# Tuning a minibinder against an OsmC-like protein

The surface this binder covered on the OsmC-like protein from Aeropyrum was a broad, mostly hydrophobic patch of helices, strands and loops, with charged residues around its rim. The binder, 83 residues long, reached it with three helices and a connecting loop.

Target sequence: MPVIKFFEAKSLVDAEKGKAVVEGGREFELATLNPSFMLSMLSACIGKKVAENAGVDKVSVSIEAYVNVDKLLEGKEEIEHIVVRIRAPASEEAVLKGVENCPVFKLIDKSRVKDVIVEKSL

Starting binder: DDDDDEKALRMLILQYQLSFFYEKILEKMLKKTSDPEERKFIRNLIRFFRLVRQIFDPDKVDKLYKKYEKAFGNGDFDFFLNQ

A model of the two together, with the target as the first chain:
Amino acid sequence: MPVIKFFEAKSLVDAEKGKAVVEGGREFELATLNPSFMLSMLSACIGKKVAENAGVDKVSVSIEAYVNVDKLLEGKEEIEHIVVRIRAPASEEAVLKGVENCPVFKLIDKSRVKDVIVEKSL
Amino acid sequence: DDDDDEKALRMLILQYQLSFFYEKILEKMLKKTSDPEERKFIRNLIRFFRLVRQIFDPDKVDKLYKKYEKAFGNGDFDFFLNQ
């Protein structure tokens, strides 16, 4: 009950054009003082790797971080868990293989990842 | 390709390490700021940095930082990491 989504970083990756569009970010340089830049880099890099491994043109990746409200109000700044949500026109197996082979994903504290959710449409 | 993966890793590790420097800047700004709304914004941004860093495994980041340390140059990166 007291666990809520505190922040979310979402990127739309277009592998054909070699681009990522980061939701909520206007410019990378302005985002350097905003920690969402690290999240945007993480989500975009996962999306690129998934697109490459699954052979699809477009992938959407969202990193959702959840906190316990009672702990946060007590000044305990802790993530309870993370959900990685991926939308791609590919099988779950192909997407998950891309995620697990992603070097950037390997830097994540896996003990905090509650789920990697694959949704088959963009 | 592997070169793009290496560039992404280097940039992420750099941003991770710079986040400690940004947090210190924000803490100094908070001490100098009296407007309640500005103070609230600064505190929330500090909290955001602390939470985002928890997504990453600090041991894995530290190991990769040591691997890429030469690529960042001593002056620019070592300055930010001496805290």

All structures and binding effects here were computed, so they are plausible estimates rather than measurements. Each variant was compared with the template, meaning the best design up to that point.

## I55K

I55K caused a large decrease in predicted affinity. At the end of binder helix 2, isoleucine had nestled among the target's F7, L39, I82 and I108, while its backbone hydrogen-bonded to target D109. The lysine variant could not be placed reliably, plausibly because burying a charge in that greasy pocket is costly.

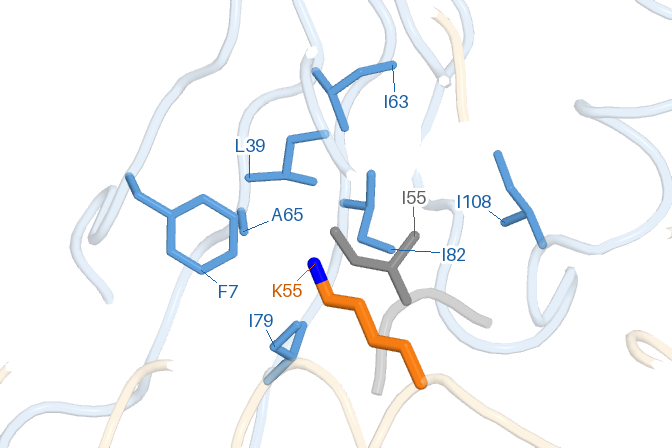
I55K overlaid on the earlier design's pose, with the old side chain gray, the new one orange, and target residues including F7, L39, I82 and I108 blue. Each close-up shows one of several predicted models, with close polar atoms joined by dashes; the description keeps to bonds found in a majority of the models.

## A8V

With A8V, predicted affinity was essentially unchanged. The alanine in helix 1 had only grazed the target's M41, C45 and V104. Valine, though bulkier, still just brushed M41 and V104, adding no real packing.

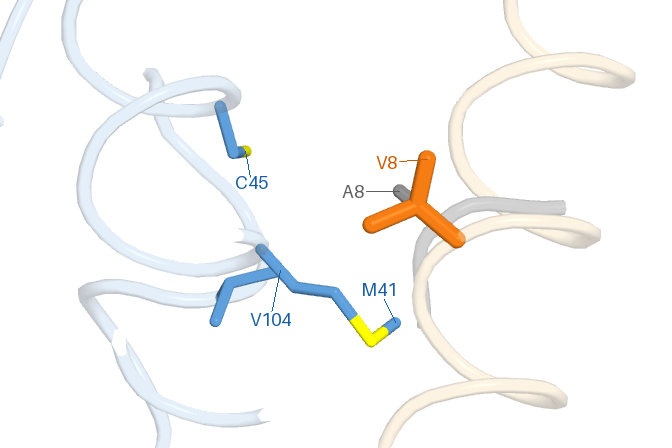
A8V beside target M41, C45 and V104.

## D5E

The modelled interface held steady with D5E. Like aspartate, glutamate in helix 1 formed a salt bridge with target K49 and rested against P103. The longer side chain also approached the target's E52, a like charge, at no evident net cost.

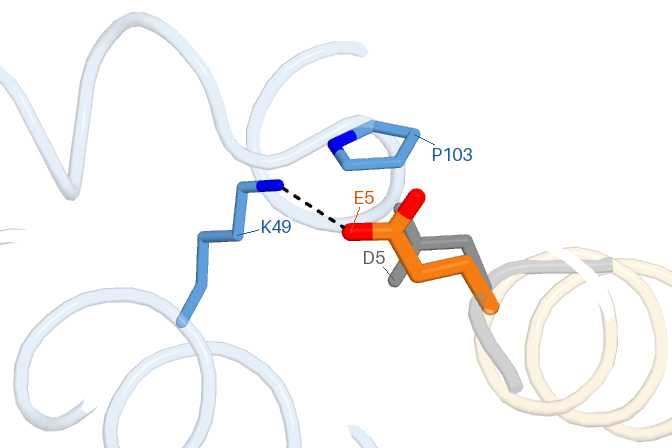
D5E with target K49 and P103.

## K60R

K60R left predicted affinity about level. The lysine in helix 3 had hydrogen-bonded to the backbone of target K106 and leaned on L107, but sat near the positive K110. Arginine only skimmed K106 and L107, so lost contacts and reduced repulsion may have cancelled.

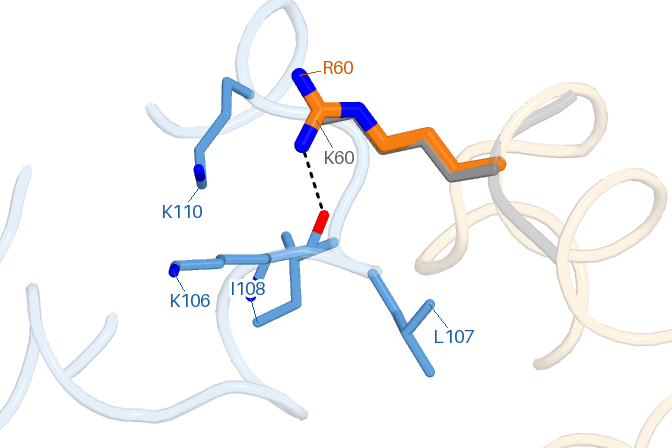
K60R near target K106, L107 and K110.

## L12K

Predicted affinity decreased with L12K. Leucine in helix 1 had lain against the target's M38 and V104. Lysine hydrogen-bonded to the M38 backbone and touched L42, V104 and L107, but that probably did not repay the cost of a charge in nonpolar surroundings. Nearby, binder L9 and M11 lost contact with target V104 and M41, respectively.

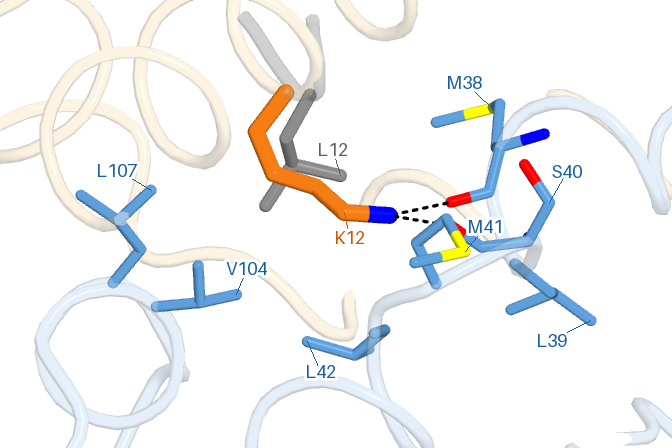
L12K among target M38, L42, V104 and L107.

## R53K

R53K made little difference to the modelled interface. Arginine and lysine at this helix 2 position both made only glancing contact with target M38, and the positive charge was preserved.

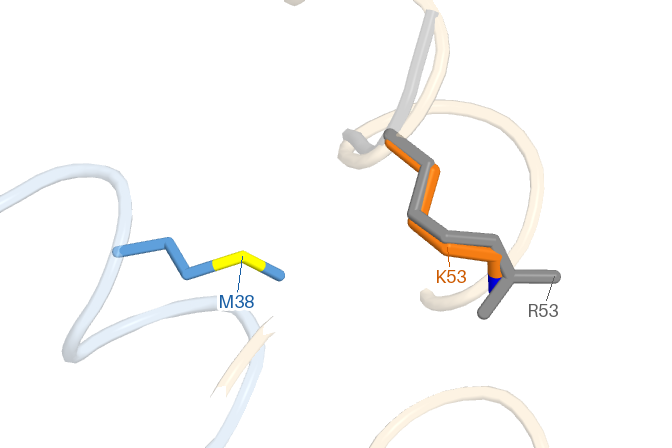
R53K next to target M38.

## D5L

The modelled interface deteriorated with D5L. Leucine kept the contact with target P103 and added C45, but could not form the salt bridge to K49. Since glutamate had preserved both the bridge and the predicted affinity, the negative charge seems to be what mattered here.

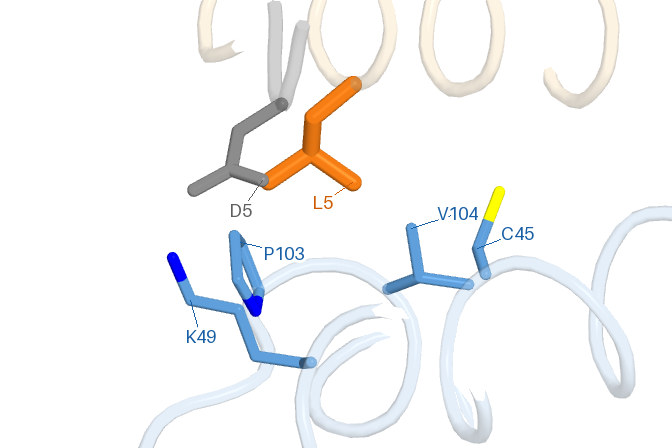
D5L with target C45, K49, P103 and V104.

## Q54S

Q54S increased predicted affinity and became the new template. Glutamine, late in helix 2, had hydrogen-bonded to the backbone of target E77 and I79. Serine gave up the E77 bond but kept the one to I79, along with contact with E78 and a backbone hydrogen bond to target R112.

A shorter side chain may have let the binder settle more comfortably against this loop. Contacts elsewhere were both gained and lost, however, and do not clearly explain the improvement.

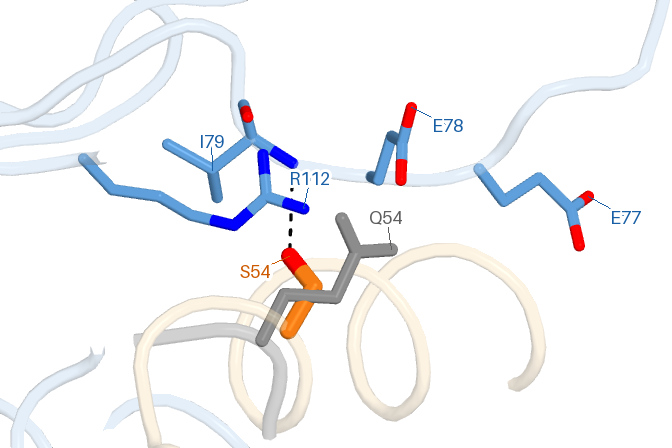
Q54S beside target E77, E78, I79 and R112.

## L12F

On the Q54S template, L12F improved the modelled interface, and it too was carried forward. Leucine had touched the target's M38, V104 and L107; phenylalanine retained V104 and L107 but let go of M38. Farther away, binder L45 reached target F28. The ring may have filled this hydrophobic site better, which would fit lysine's poorer showing, although the contacts alone do not establish that.

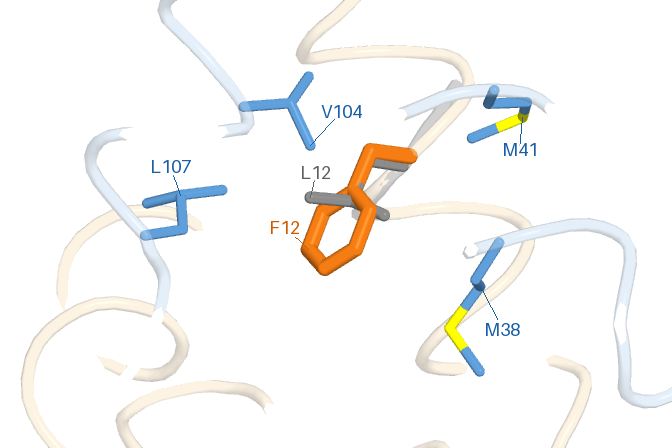
L12F among target M38, M41, V104 and L107.

## R47M

Predicted affinity hardly moved with R47M. Arginine in helix 2 had formed a salt bridge with target E77. Methionine still touched E77 and also reached F6 and L72, apparently trading the charge pair for hydrophobic contact of similar value.

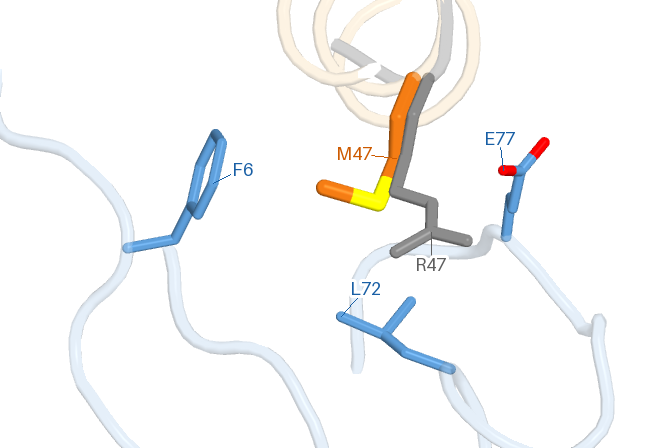
R47M with target F6, L72 and E77.

## L64Y

L64Y decreased predicted affinity. Both leucine and tyrosine at this helix 3 position rested on target L107, so the direct contact offers no explanation. The larger ring may have nudged the binder: some packing appeared elsewhere, but binder S54 lost its backbone hydrogen bond to target R112, and binder M11 left target M41.

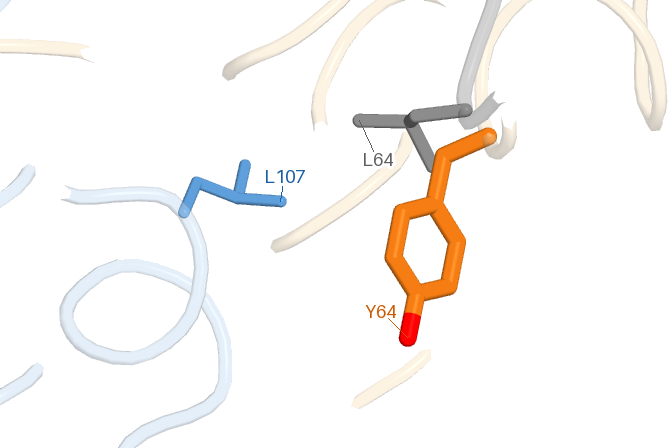
L64Y against target L107.

## D57N

D57N was neutral for the modelled interface. In the loop after helix 2, asparagine kept aspartate's backbone hydrogen bond to target L107 and its contact with D109. A bond between backbones needs no side-chain charge, which probably explains the tolerance.

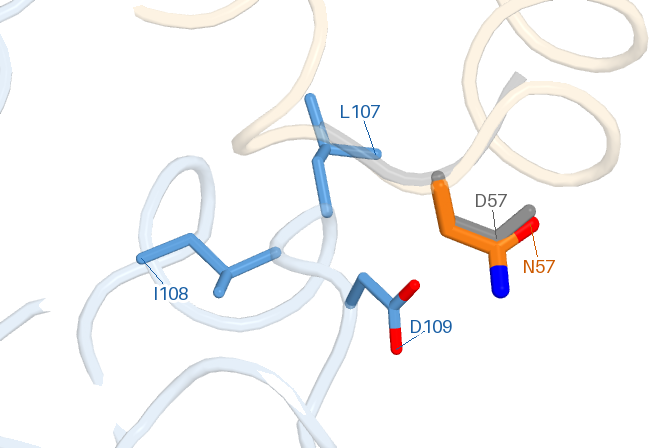
D57N alongside target L107, I108 and D109.

## R53F

R53F produced no clear shift in predicted affinity. Phenylalanine made firm contact with target M38, which arginine had only grazed, but other contacts slipped, including binder L45 with target F28. With lysine also tolerated, this position appeared undemanding.

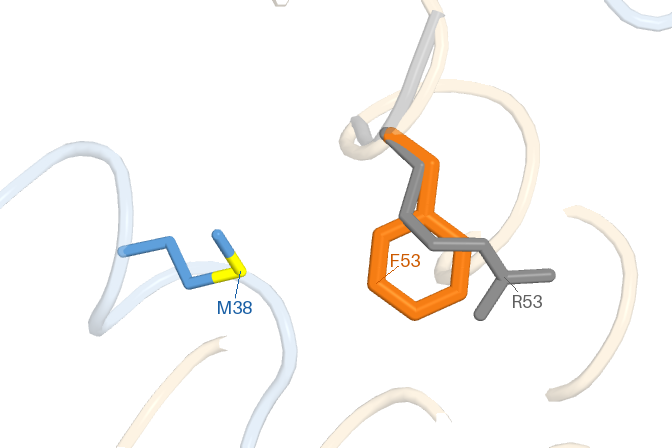
R53F next to target M38.

## F48E

The modelled interface fared about the same with F48E. Phenylalanine in helix 2 had sat among the target's F6, F7, F28 and P35, whereas glutamate kept only F6 and P35. Replacing aromatic packing with a charge would normally be expected to hurt, and the contacts do not explain why it did not.

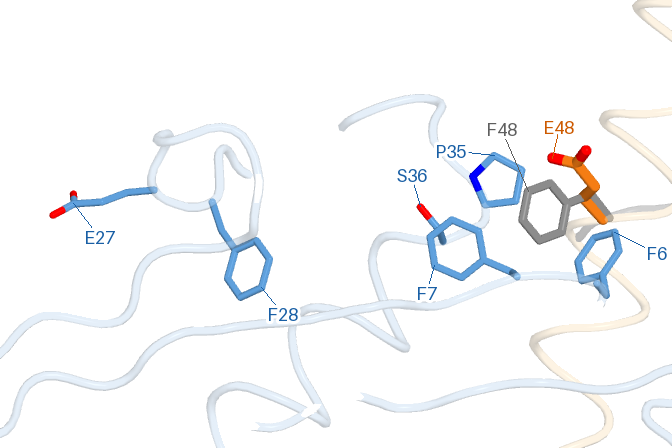
F48E with target F6, F7, F28 and P35.

## M11V

M11V left predicted affinity much as it was. The shorter, branched valine in helix 1 still reached target M41, suggesting that methionine's extra length was dispensable.

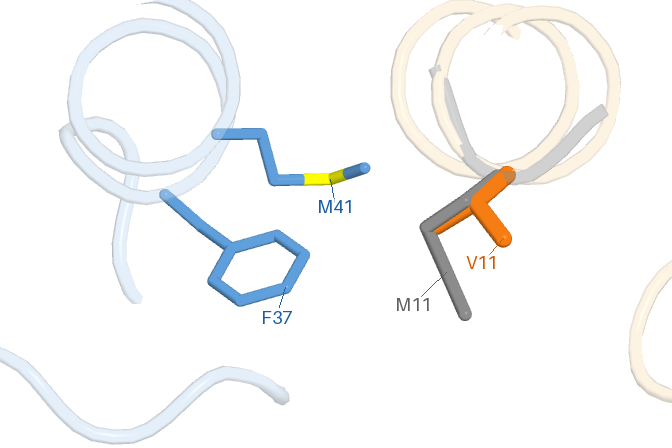
M11V near target F37 and M41.

## I55R

With I55R, the modelled interface deteriorated severely, and no trustworthy binding position emerged. In the template, isoleucine was enclosed by the target's L39, I79, I82 and I108. Arginine, like lysine, is long and positively charged, and probably could not be accommodated in this nonpolar pocket.

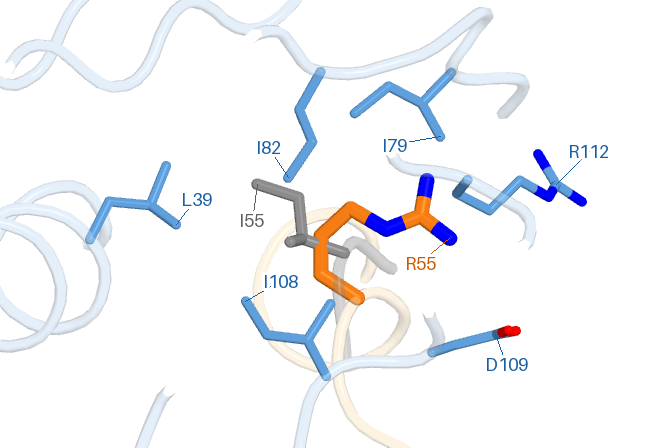
I55R with target L39, I79, I82, I108, D109 and R112.

## The resulting binder

The best design carried L12F+Q54S. Its predicted affinity was far higher than that of the starting binder, and its interface was modelled with confidence.

Final binder: DDDDDEKALRMFILQYQLSFFYEKILEKMLKKTSDPEERKFIRNLIRFFRLVRSIFDPDKVDKLYKKYEKAFGNGDFDFFLNQ

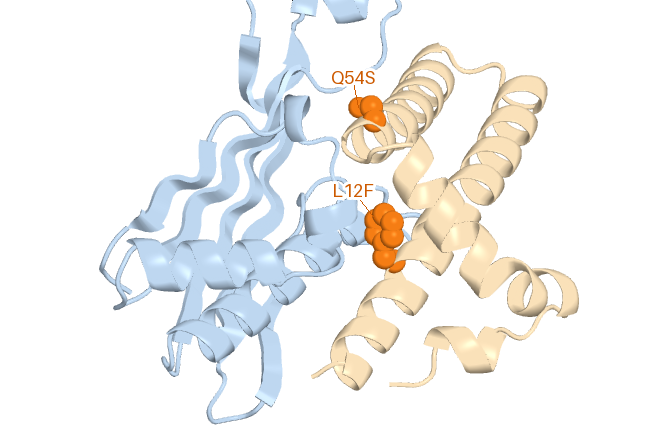
The whole final complex, with the target pale blue, the binder pale orange and the side chains that differ from the start as orange spheres.

## What this target wants

Above all, the predictions favored a hydrophobic side chain at binder position 55, where isoleucine filled the pocket around target L39, I82 and I108. They also favored phenylalanine at binder position 12 against target V104 and L107, a small serine at 54 beside the target's I79 backbone, and an acid at 5 facing target K49. Binder F49, L51 and V52 supplied further hydrophobic contact, though they were never mutated.

The changes to avoid, by these predictions, were positive charges at binder positions 12 and 55, leucine in place of the acid at 5, and tyrosine in place of leucine at 64. Binder positions 8, 11, 47, 48, 53, 57 and 60 tolerated the substitutions tried, with no clear gain in predicted affinity.